# Editing an Antibody Fv Against Divalent Cation Tolerance Protein

The target is divalent cation tolerance protein, and the binder is an antibody Fv made of a VH and a VL chain, each numbered sequentially from its first residue.

Target sequence: MIVLVETTASSRDEAERIARLCVERGLAACANIDEVRSIYRWQGEMQEETEFRILLKTARESLDALSALIRTNHSYEEPAILALEVCGGSPSFLAWVKENSRGEGG

Starting binder: VH: EVQLVESGGGLVQPGGSLRLSCAASGFTISDYYMHWVRQAPGKGLEWVAYISTRSGLTSYADSVKGRFTISADTSKNTAYLQMNSLRAEDTAVYYCAREKLGKPTGLDYWGQGTLVTVSS VL: DIQMTQSPSSLSASVGDRVTITCRASQSVYLFFAWYQQKPGKAPKLLIYSASKLQSGVPSRFSGSRSGTDFTLTISSLQPEDFATYYCQQSLSLRQTFGQGTKVEIK

In silico complex, binder last:
Amino acid sequence: MIVLVETTASSRDEAERIARLCVERGLAACANIDEVRSIYRWQGEMQEETEFRILLKTARESLDALSALIRTNHSYEEPAILALEVCGGSPSFLAWVKENSRGEGG
Amino acid sequence: EVQLVESGGGLVQPGGSLRLSCAASGFTISDYYMHWVRQAPGKGLEWVAYISTRSGLTSYADSVKGRFTISADTSKNTAYLQMNSLRAEDTAVYYCAREKLGKPTGLDYWGQGTLVTVSS
Amino acid sequence: DIQMTQSPSSLSASVGDRVTITCRASQSVYLFFAWYQQKPGKAPKLLIYSASKLQSGVPSRFSGSRSGTDFTLTISSLQPEDFATYYCQQSLSLRQTFGQGTKVEIK
Repeated sequence: MIVLVETTASSRDEAERIARLCVERGLAACANIDEVRSIYRWQGEMQEETEFRILLKTARESLDALSALIRTNHSYEEPAILALEVCGGSPSFLAWVKENSRGEGG
Repeated sequence: EVQLVESGGGLVQPGGSLRLSCAASGFTISDYYMHWVRQAPGKGLEWVAYISTRSGLTSYADSVKGRFTISADTSKNTAYLQMNSLRAEDTAVYYCAREKLGKPTGLDYWGQGTLVTVSS
Repeated sequence: DIQMTQSPSSLSASVGDRVTITCRASQSVYLFFAWYQQKPGKAPKLLIYSASKLQSGVPSRFSGSRSGTDFTLTISSLQPEDFATYYCQQSLSLRQTFGQGTKVEIK
């Protein structure tokens, strides 16, 4: 099973650093990065800012290790990390993601 | 045969500079992180820095950040450690080691080390 | 930085003894963990990677295990060549760290 993992960073440089780390460590097959406008409430006040979203494609069995890698190496103390299960897709692409995101589990 | 050979160590005064080299043979560094790890006389191992030869991603221990720079030249199959503003506490044997990209295989091969002595 | 605390700092043992060394991480490091052996005057040698996987060429008397943040290196029957210092390492963080080492000495 494949999951999509989403997190956000405050700068493009950080988003790219985290994305490269996750792919280079074999815990994500690929990462997509885009600029997003974040709107949310914090301590009773509306907040608006530009952030950079990282969307990672990974095997389900790598989710916990990938989340730990992101959290440990993220500038935010408590970064948003969300996982969405993938219910289907092209078989060759799903296989490619599994092959390139299993990490070293054993 | 895999080999990592460190060079460039020696005696230097505080505030001085040295450049260490780690020449690799028997493999290409292009698919590896290259690391420097040091060991002060009679002490344990202290990780210093690494570089991804693929992306150029680097990381440094707090004790050397801002003073040391790791680099790699894949065309020469060599990693480097530029050490500036050297201090007495930088005295150590400096090992280079490799770590395969894509799998957490640990530092599976180490060089023999080169001694750096910082003394006035 | 993630702190790696080894115990004991040193131990004495006889050939044939079962030896256990532990390493505790200050937070979970999952499988980003390795054990190394170092003999005097030599570079360290990788023994165990990914917490429990035996490196090629390492004798099967060595084994590693993980329970949460606690990691264990076991030598099932100590041999004369196993008298050395052993280090644990985490590689989860960009800033990697070693434990302080455990010296195994002949009794």

Every structure and every binding change described here was computed by a model; none was measured in an experiment.

## VH Tyr33Arg

The first variant replaced Tyr33, in CDR-H1 of VH, with arginine. In the template, this tyrosine hydrogen-bonded to target Glu24 and Arg25.

The predicted binding change for Tyr33Arg was a decrease, so the template stayed as it was. The model could not place the new arginine with confidence, and the tyrosine's hydrogen bonds had no clear replacement. A likely reason is charge: arginine could be drawn to Glu24, but it also brought a second positive group close to target Arg25.

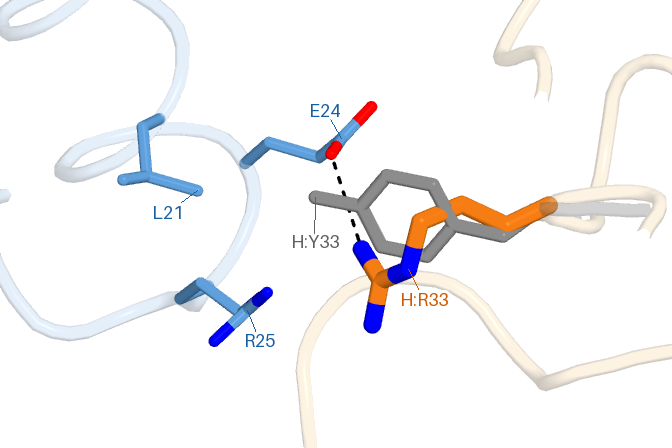
Close-up of VH Tyr33Arg, with the old side chain in gray, the new one in orange and target residues Leu21, Glu24 and Arg25 in blue. Here and below, any dashes link polar atoms that lie close in one sampled model; the text follows the consensus of the predictions, so the two can differ.

## VL Leu31Tyr

This variant changed Leu31, in CDR-L1 of VL, to tyrosine. The leucine had made no lasting contact with the target.

With this change made to the binder, the predicted outcome for binding was an improvement, and Leu31Tyr was carried forward into the template. The new tyrosine lay against target Gly103 and Glu104, and its side chain hydrogen-bonded to the backbone of Glu104. Elsewhere, VH Leu101 lost its packing against target Glu24. The gain probably came from a larger, partly polar ring reaching a loop that leucine had left untouched.

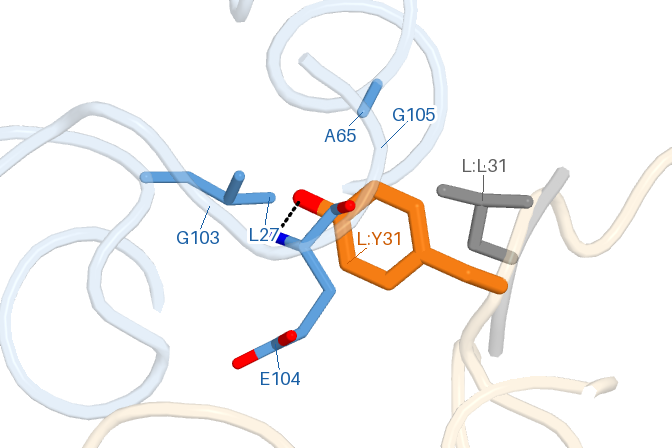
Close-up of VL Leu31Tyr with target residues Leu27, Ala65, Gly103, Glu104 and Gly105.

## VH Lys103Tyr

Here Lys103, in CDR-H3 of VH, became tyrosine. The lysine had rested against target Glu104, in the same loop that VL Tyr31 now reached.

The model expected recognition of the target to improve with Lys103Tyr, and the swap joined the template. Tyr103 packed on both Gly103 and Glu104 of the target, while VL Tyr31 gave up its own packing on Gly103. Lysine's charge might have seemed the natural partner for a glutamate, yet the broader aromatic surface was favored, perhaps because it could cover more of the loop.

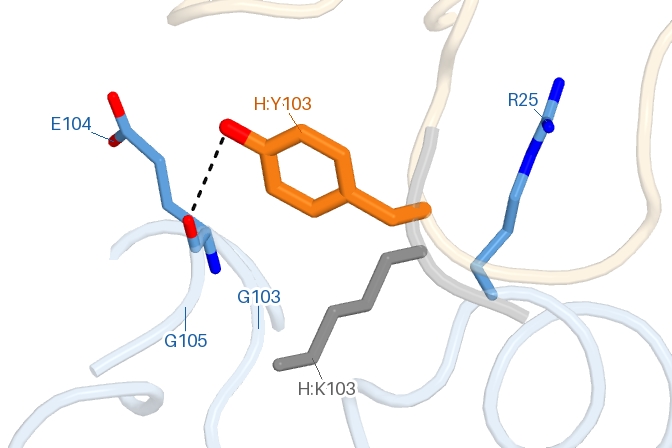
Close-up of VH Lys103Tyr with target residues Arg25, Gly103, Glu104 and Gly105.

## VH Arg54Ser

The next variant put serine in place of Arg54, in CDR-H2 of VH. The arginine had only grazed target Glu24, despite their opposite charges.

The predicted outcome of Arg54Ser was a gain in binding to the target, and serine was kept. It too made only marginal contact with Glu24. Other residues shifted: VH Leu57 now packed on target Arg20, VH Leu101 on Glu24 and VH Tyr103 on Gly105, while VH Ser55 lost packing on Arg20 and VL Tyr31 lost packing on Glu104. Nothing at position 54 itself explains the gain. One possibility is that losing a positive charge helped near a target surface that carries several arginines.

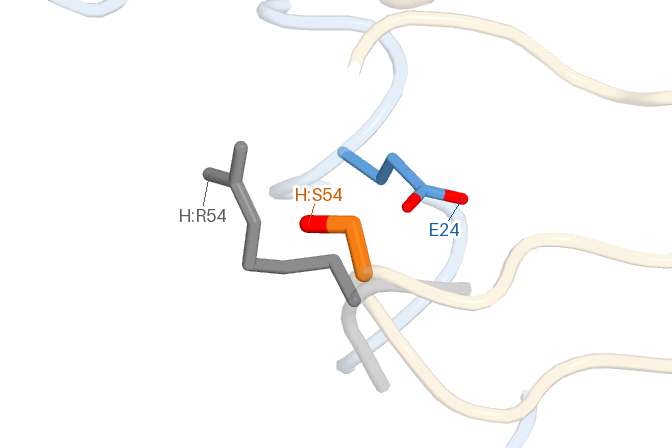
Close-up of VH Arg54Ser with target residue Glu24.

## VH Thr105Tyr

This variant exchanged Thr105, in CDR-H3 of VH, for tyrosine. The threonine had no steady contact with the target.

Under Thr105Tyr, the predicted affinity of the binder hardly moved, and the template was left unchanged. The tyrosine found no steady partner either. Small contacts appeared elsewhere, with VH Ser55 packing on target Arg20 and the backbone of VL Ser91 hydrogen-bonding to Arg25, but they brought no clear benefit. The position probably sits too far from the target for a larger ring to matter.

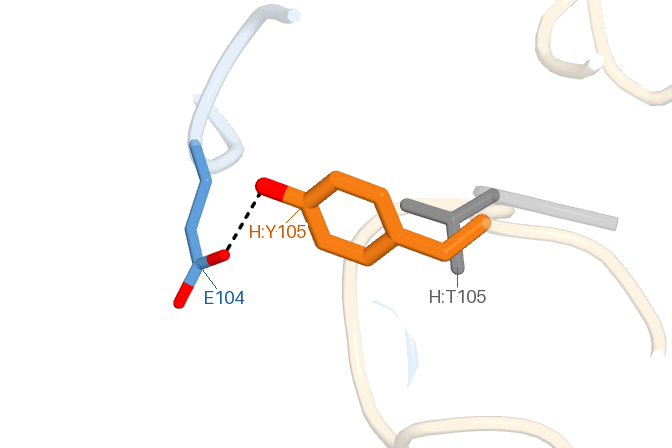
Close-up of VH Thr105Tyr with target residue Glu104.

## VL Phe32Ser

Phe32, in CDR-L1 of VL, was replaced by serine. The phenylalanine had packed against target Arg25 and Leu27.

The predicted binding change for Phe32Ser was a large decrease, and the swap was dropped. Serine kept only a trace of contact with Arg25. Around it, VH Tyr33 lost its packing on Arg25, VH Glu99 lost its salt bridge with that residue, and the backbone of VH Gly102 lost its hydrogen bond to it. New packing by VH Ser55, Tyr103 and Pro104 did not make up for this. Serine was probably too small and too polar to fill the space of an aromatic ring beside Leu27.

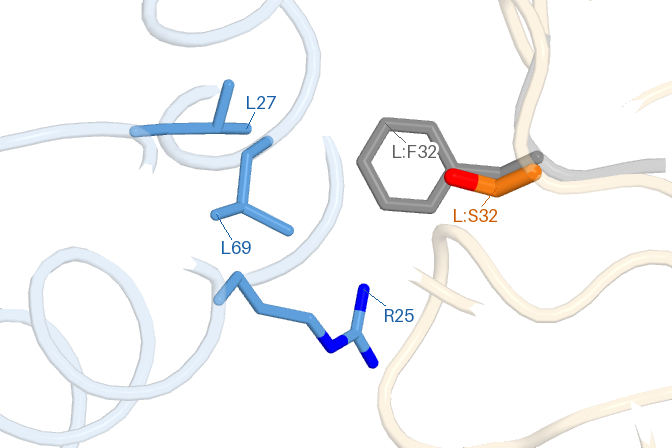
Close-up of VL Phe32Ser with target residues Arg25, Leu27 and Leu69.

## VH Gly102Tyr

This variant gave Gly102, in CDR-H3 of VH, a tyrosine side chain. The glycine had worked through its backbone alone, pairing with the backbone of target Glu24 and hydrogen-bonding to Arg25.

With this change made, the predicted outcome for binding was a decline, and glycine stayed in the template. Tyr102 kept the backbone pairing and packed on Glu24, but the hydrogen bond to Arg25 was gone, as was the salt bridge between VH Glu99 and Arg25. VH Tyr33 and the backbone of VL Ser91 each gained a hydrogen bond to Arg25. A likely reading is that a bulky side chain disturbed a tightly packed stretch of the loop.

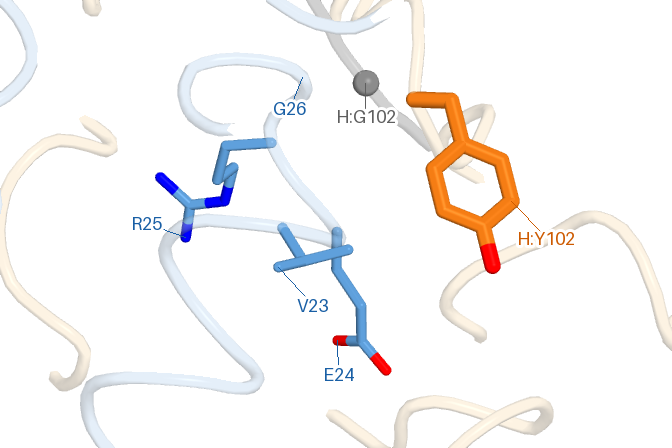
Close-up of VH Gly102Tyr with target residues Val23, Glu24, Arg25 and Gly26.

## VL Ser91Arg

Here Ser91, in CDR-L3 of VL, was changed to arginine. The serine had been no more than a light neighbor of target Arg25.

The model expected recognition of the target to deteriorate badly with Ser91Arg, so serine was retained. The new arginine placed its positive charge close to that of target Arg25. VH Tyr33 lost packing on Arg25, VH Leu57 on Arg20 and VH Leu101 on Glu24. Repulsion between like charges is the most straightforward explanation.

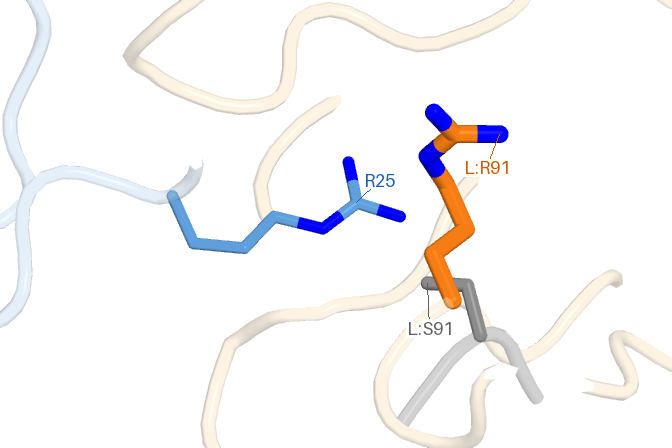
Close-up of VL Ser91Arg with target residue Arg25.

## VH Gly102Ser

Position 102 of VH was tried again, this time with serine, a far smaller side chain than tyrosine. The template's glycine still made its two backbone interactions, with target Glu24 and Arg25.

The predicted outcome of Gly102Ser was a severe loss of binding to the target, and glycine again stayed. Ser102 preserved the backbone pairing with Glu24 but not the hydrogen bond to Arg25, and VL Tyr31 gained packing on Glu104. Because serine was predicted to do worse than tyrosine, bulk alone cannot be the whole story. Both swaps lost the Arg25 hydrogen bond, and perhaps the loop needs the freedom of a residue without a side chain.

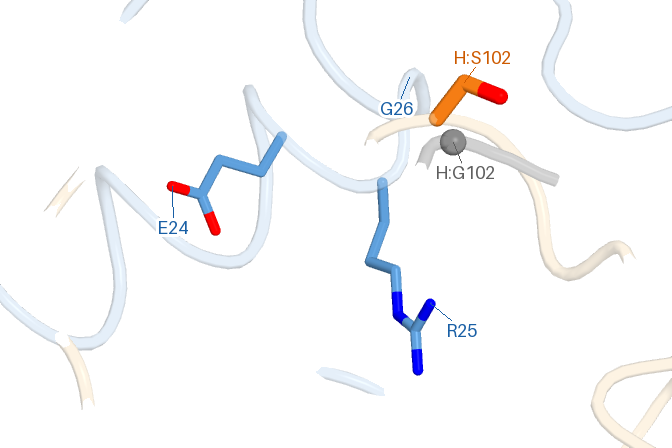
Close-up of VH Gly102Ser with target residues Glu24, Arg25 and Gly26.

## VL Tyr31Phe

This variant removed only the hydroxyl group from VL Tyr31 by making it phenylalanine. In the current template, the tyrosine packed on target Ala65, and its side chain hydrogen-bonded to the backbone of Gly103.

Under Tyr31Phe, the predicted affinity of the binder stayed about where it was, and tyrosine remained in the template. Phe31 kept the packing on Ala65 and lost the hydrogen bond. The aromatic ring therefore seems to matter more here than the hydroxyl.

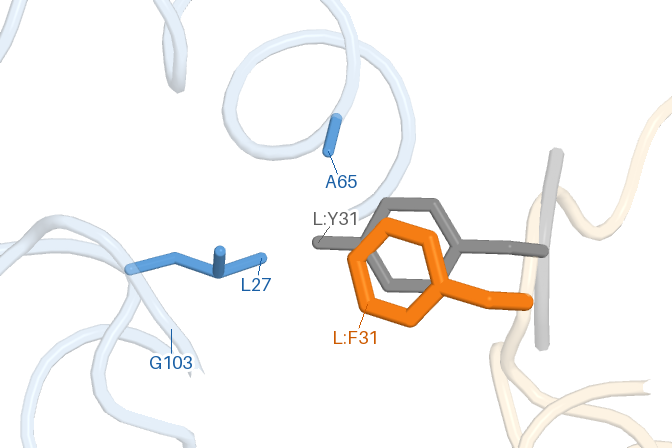
Close-up of VL Tyr31Phe with target residues Leu27, Ala65 and Gly103.

## VL Leu94Met

Leu94, in CDR-L3 of VL, was exchanged for methionine. The leucine had packed on target Arg17, Leu21 and Asn73, and its backbone hydrogen-bonded to Asn73.

The predicted binding change for Leu94Met was an increase, and methionine entered the template. It kept the packing on Leu21 and the backbone hydrogen bond, but not the packing on Arg17 or Asn73; VH Tyr103 also lost its contact with Gly105. With fewer contacts listed, the gain is not explained by them. Methionine is at least still hydrophobic, as suits Leu21, and more flexible than leucine.

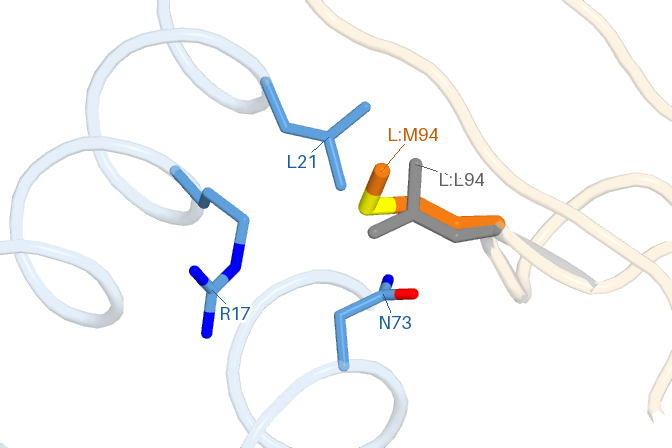
Close-up of VL Leu94Met with target residues Arg17, Leu21 and Asn73.

## VH Thr105Tyr, With VL Met94 in Place

The earlier CDR-H3 swap was repeated on the updated template. Thr105 still had no steady contact with the target.

With this change made again, the predicted outcome for binding was essentially no change, and threonine stayed. Tyr105 again failed to settle on the target, which fits a position outside the working interface.

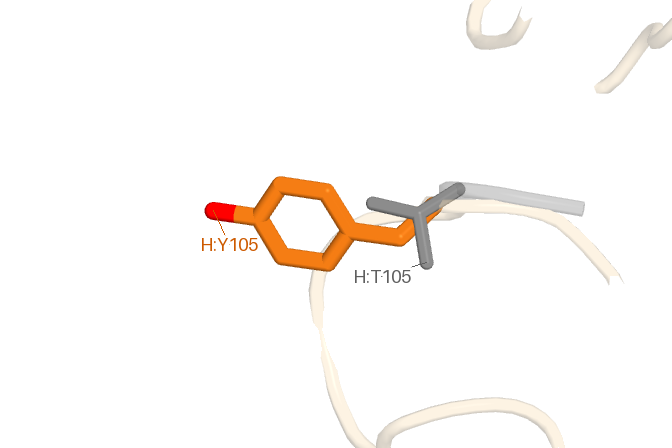
Close-up of VH Thr105Tyr on the updated template, with no target residue near enough to be drawn.

## VH Tyr50Asn

This variant turned Tyr50, in CDR-H2 of VH, into asparagine. The tyrosine had only brushed target Leu21.

The model expected recognition of the target to deteriorate with Tyr50Asn, and the template kept its tyrosine. Asn50 made no steady contact, though the backbone of VL Ser91 gained a hydrogen bond to Arg25. So slight a lost contact explains little by itself; a smaller, more polar side chain may simply have suited the surroundings of Leu21 less well.

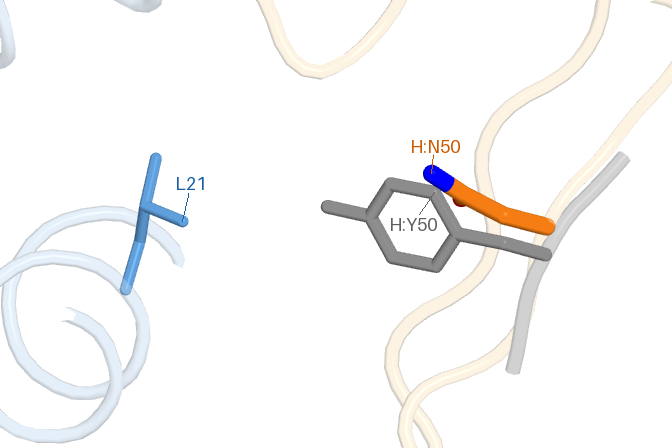
Close-up of VH Tyr50Asn with target residue Leu21.

## VL Ser91Trp

VL position 91 was revisited with tryptophan, which is large but uncharged. Ser91 still touched target Arg25 only faintly.

The predicted outcome of Ser91Trp was a loss of binding to the target, and serine was kept. The backbone of Trp91 hydrogen-bonded to Arg25, and VH Tyr103 and Pro104 gained packing on the target's 103–105 loop. Against that, VH Leu57 lost packing on Arg20, and the backbone of VH Gly102 lost its hydrogen bond to Arg25. Bulk at this position was probably costly even without a positive charge.

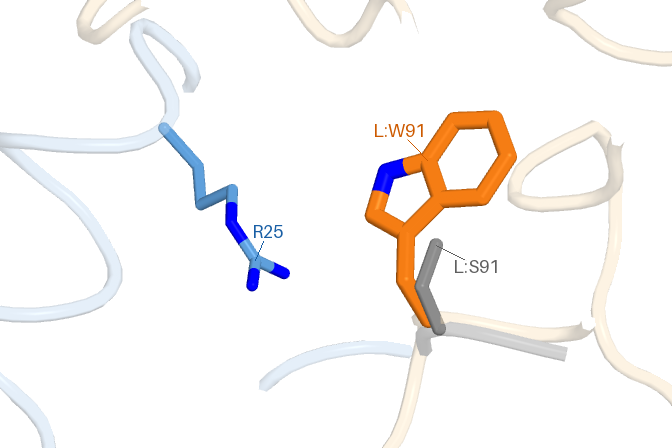
Close-up of VL Ser91Trp with target residue Arg25.

## VH Glu99Tyr

In this variant, Glu99, in CDR-H3 of VH, became tyrosine. The glutamate had formed a salt bridge with target Arg25.

Under Glu99Tyr, the predicted affinity of the binder moved downward, and glutamate stayed in the template. Tyr99 made no steady contact, and the backbone hydrogen bond from VH Gly102 to Arg25 disappeared, although VL Ser91 gained one. The simplest explanation is the loss of a negative charge opposite a positive one.

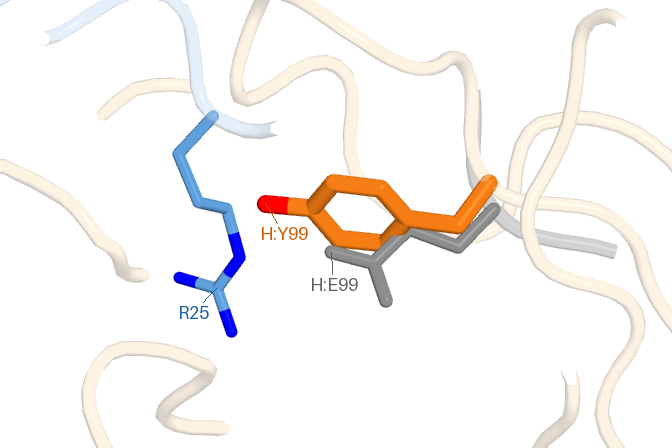
Close-up of VH Glu99Tyr with target residue Arg25.

## The Final Design

The best design overall was the template carrying VL Leu31Tyr, VH Lys103Tyr, VH Arg54Ser and VL Leu94Met. Its binding was predicted to be far better than that of the starting binder.

Final binder: VH: EVQLVESGGGLVQPGGSLRLSCAASGFTISDYYMHWVRQAPGKGLEWVAYISTSSGLTSYADSVKGRFTISADTSKNTAYLQMNSLRAEDTAVYYCAREKLGYPTGLDYWGQGTLVTVSS VL: DIQMTQSPSSLSASVGDRVTITCRASQSVYYFFAWYQQKPGKAPKLLIYSASKLQSGVPSRFSGSRSGTDFTLTISSLQPEDFATYYCQQSLSMRQTFGQGTKVEIK

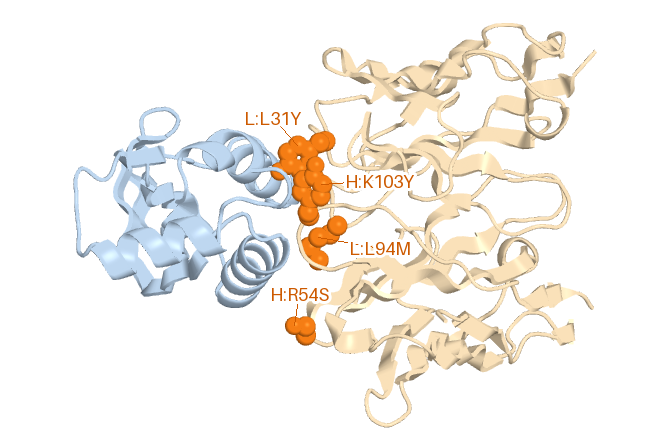
The whole final complex, with the target in pale blue, the binder in pale orange and the side chains that differ from the start shown as orange spheres.

## What This Target Wants From a Binder

The predictions favor a binder that treats target Glu24 and Arg25 as the center of the site. Around Glu24, VH Tyr33, Ser52 and Ser55 supply hydrogen bonds; of these, only Tyr33 was tested, and arginine was a poor substitute. Arg25 calls for a negative charge at VH 99 and an aromatic ring at VL 32. VH 102 should remain glycine, since both a large and a small side chain were predicted to weaken binding.

The target's 103–105 loop and nearby Ala65 favor aromatic residues at VH 103 and VL 31. At VL 31, tyrosine and phenylalanine were predicted to serve about equally well. Near target Leu21, a hydrophobic residue suits VL 94, with methionine preferred over leucine for reasons the contacts leave open, and VH 50 is better as tyrosine than asparagine. VH 54 favored serine over arginine, again without a clear cause.

The main things to avoid are added positive charge near Arg25 and bulk at VL 91, where both arginine and tryptophan were predicted to do harm. VH 105 offers little leverage either way. VH Leu57, VL Tyr30 and VL Leu92 also pack on the target in the final model, but they were never varied, so their importance remains an inference.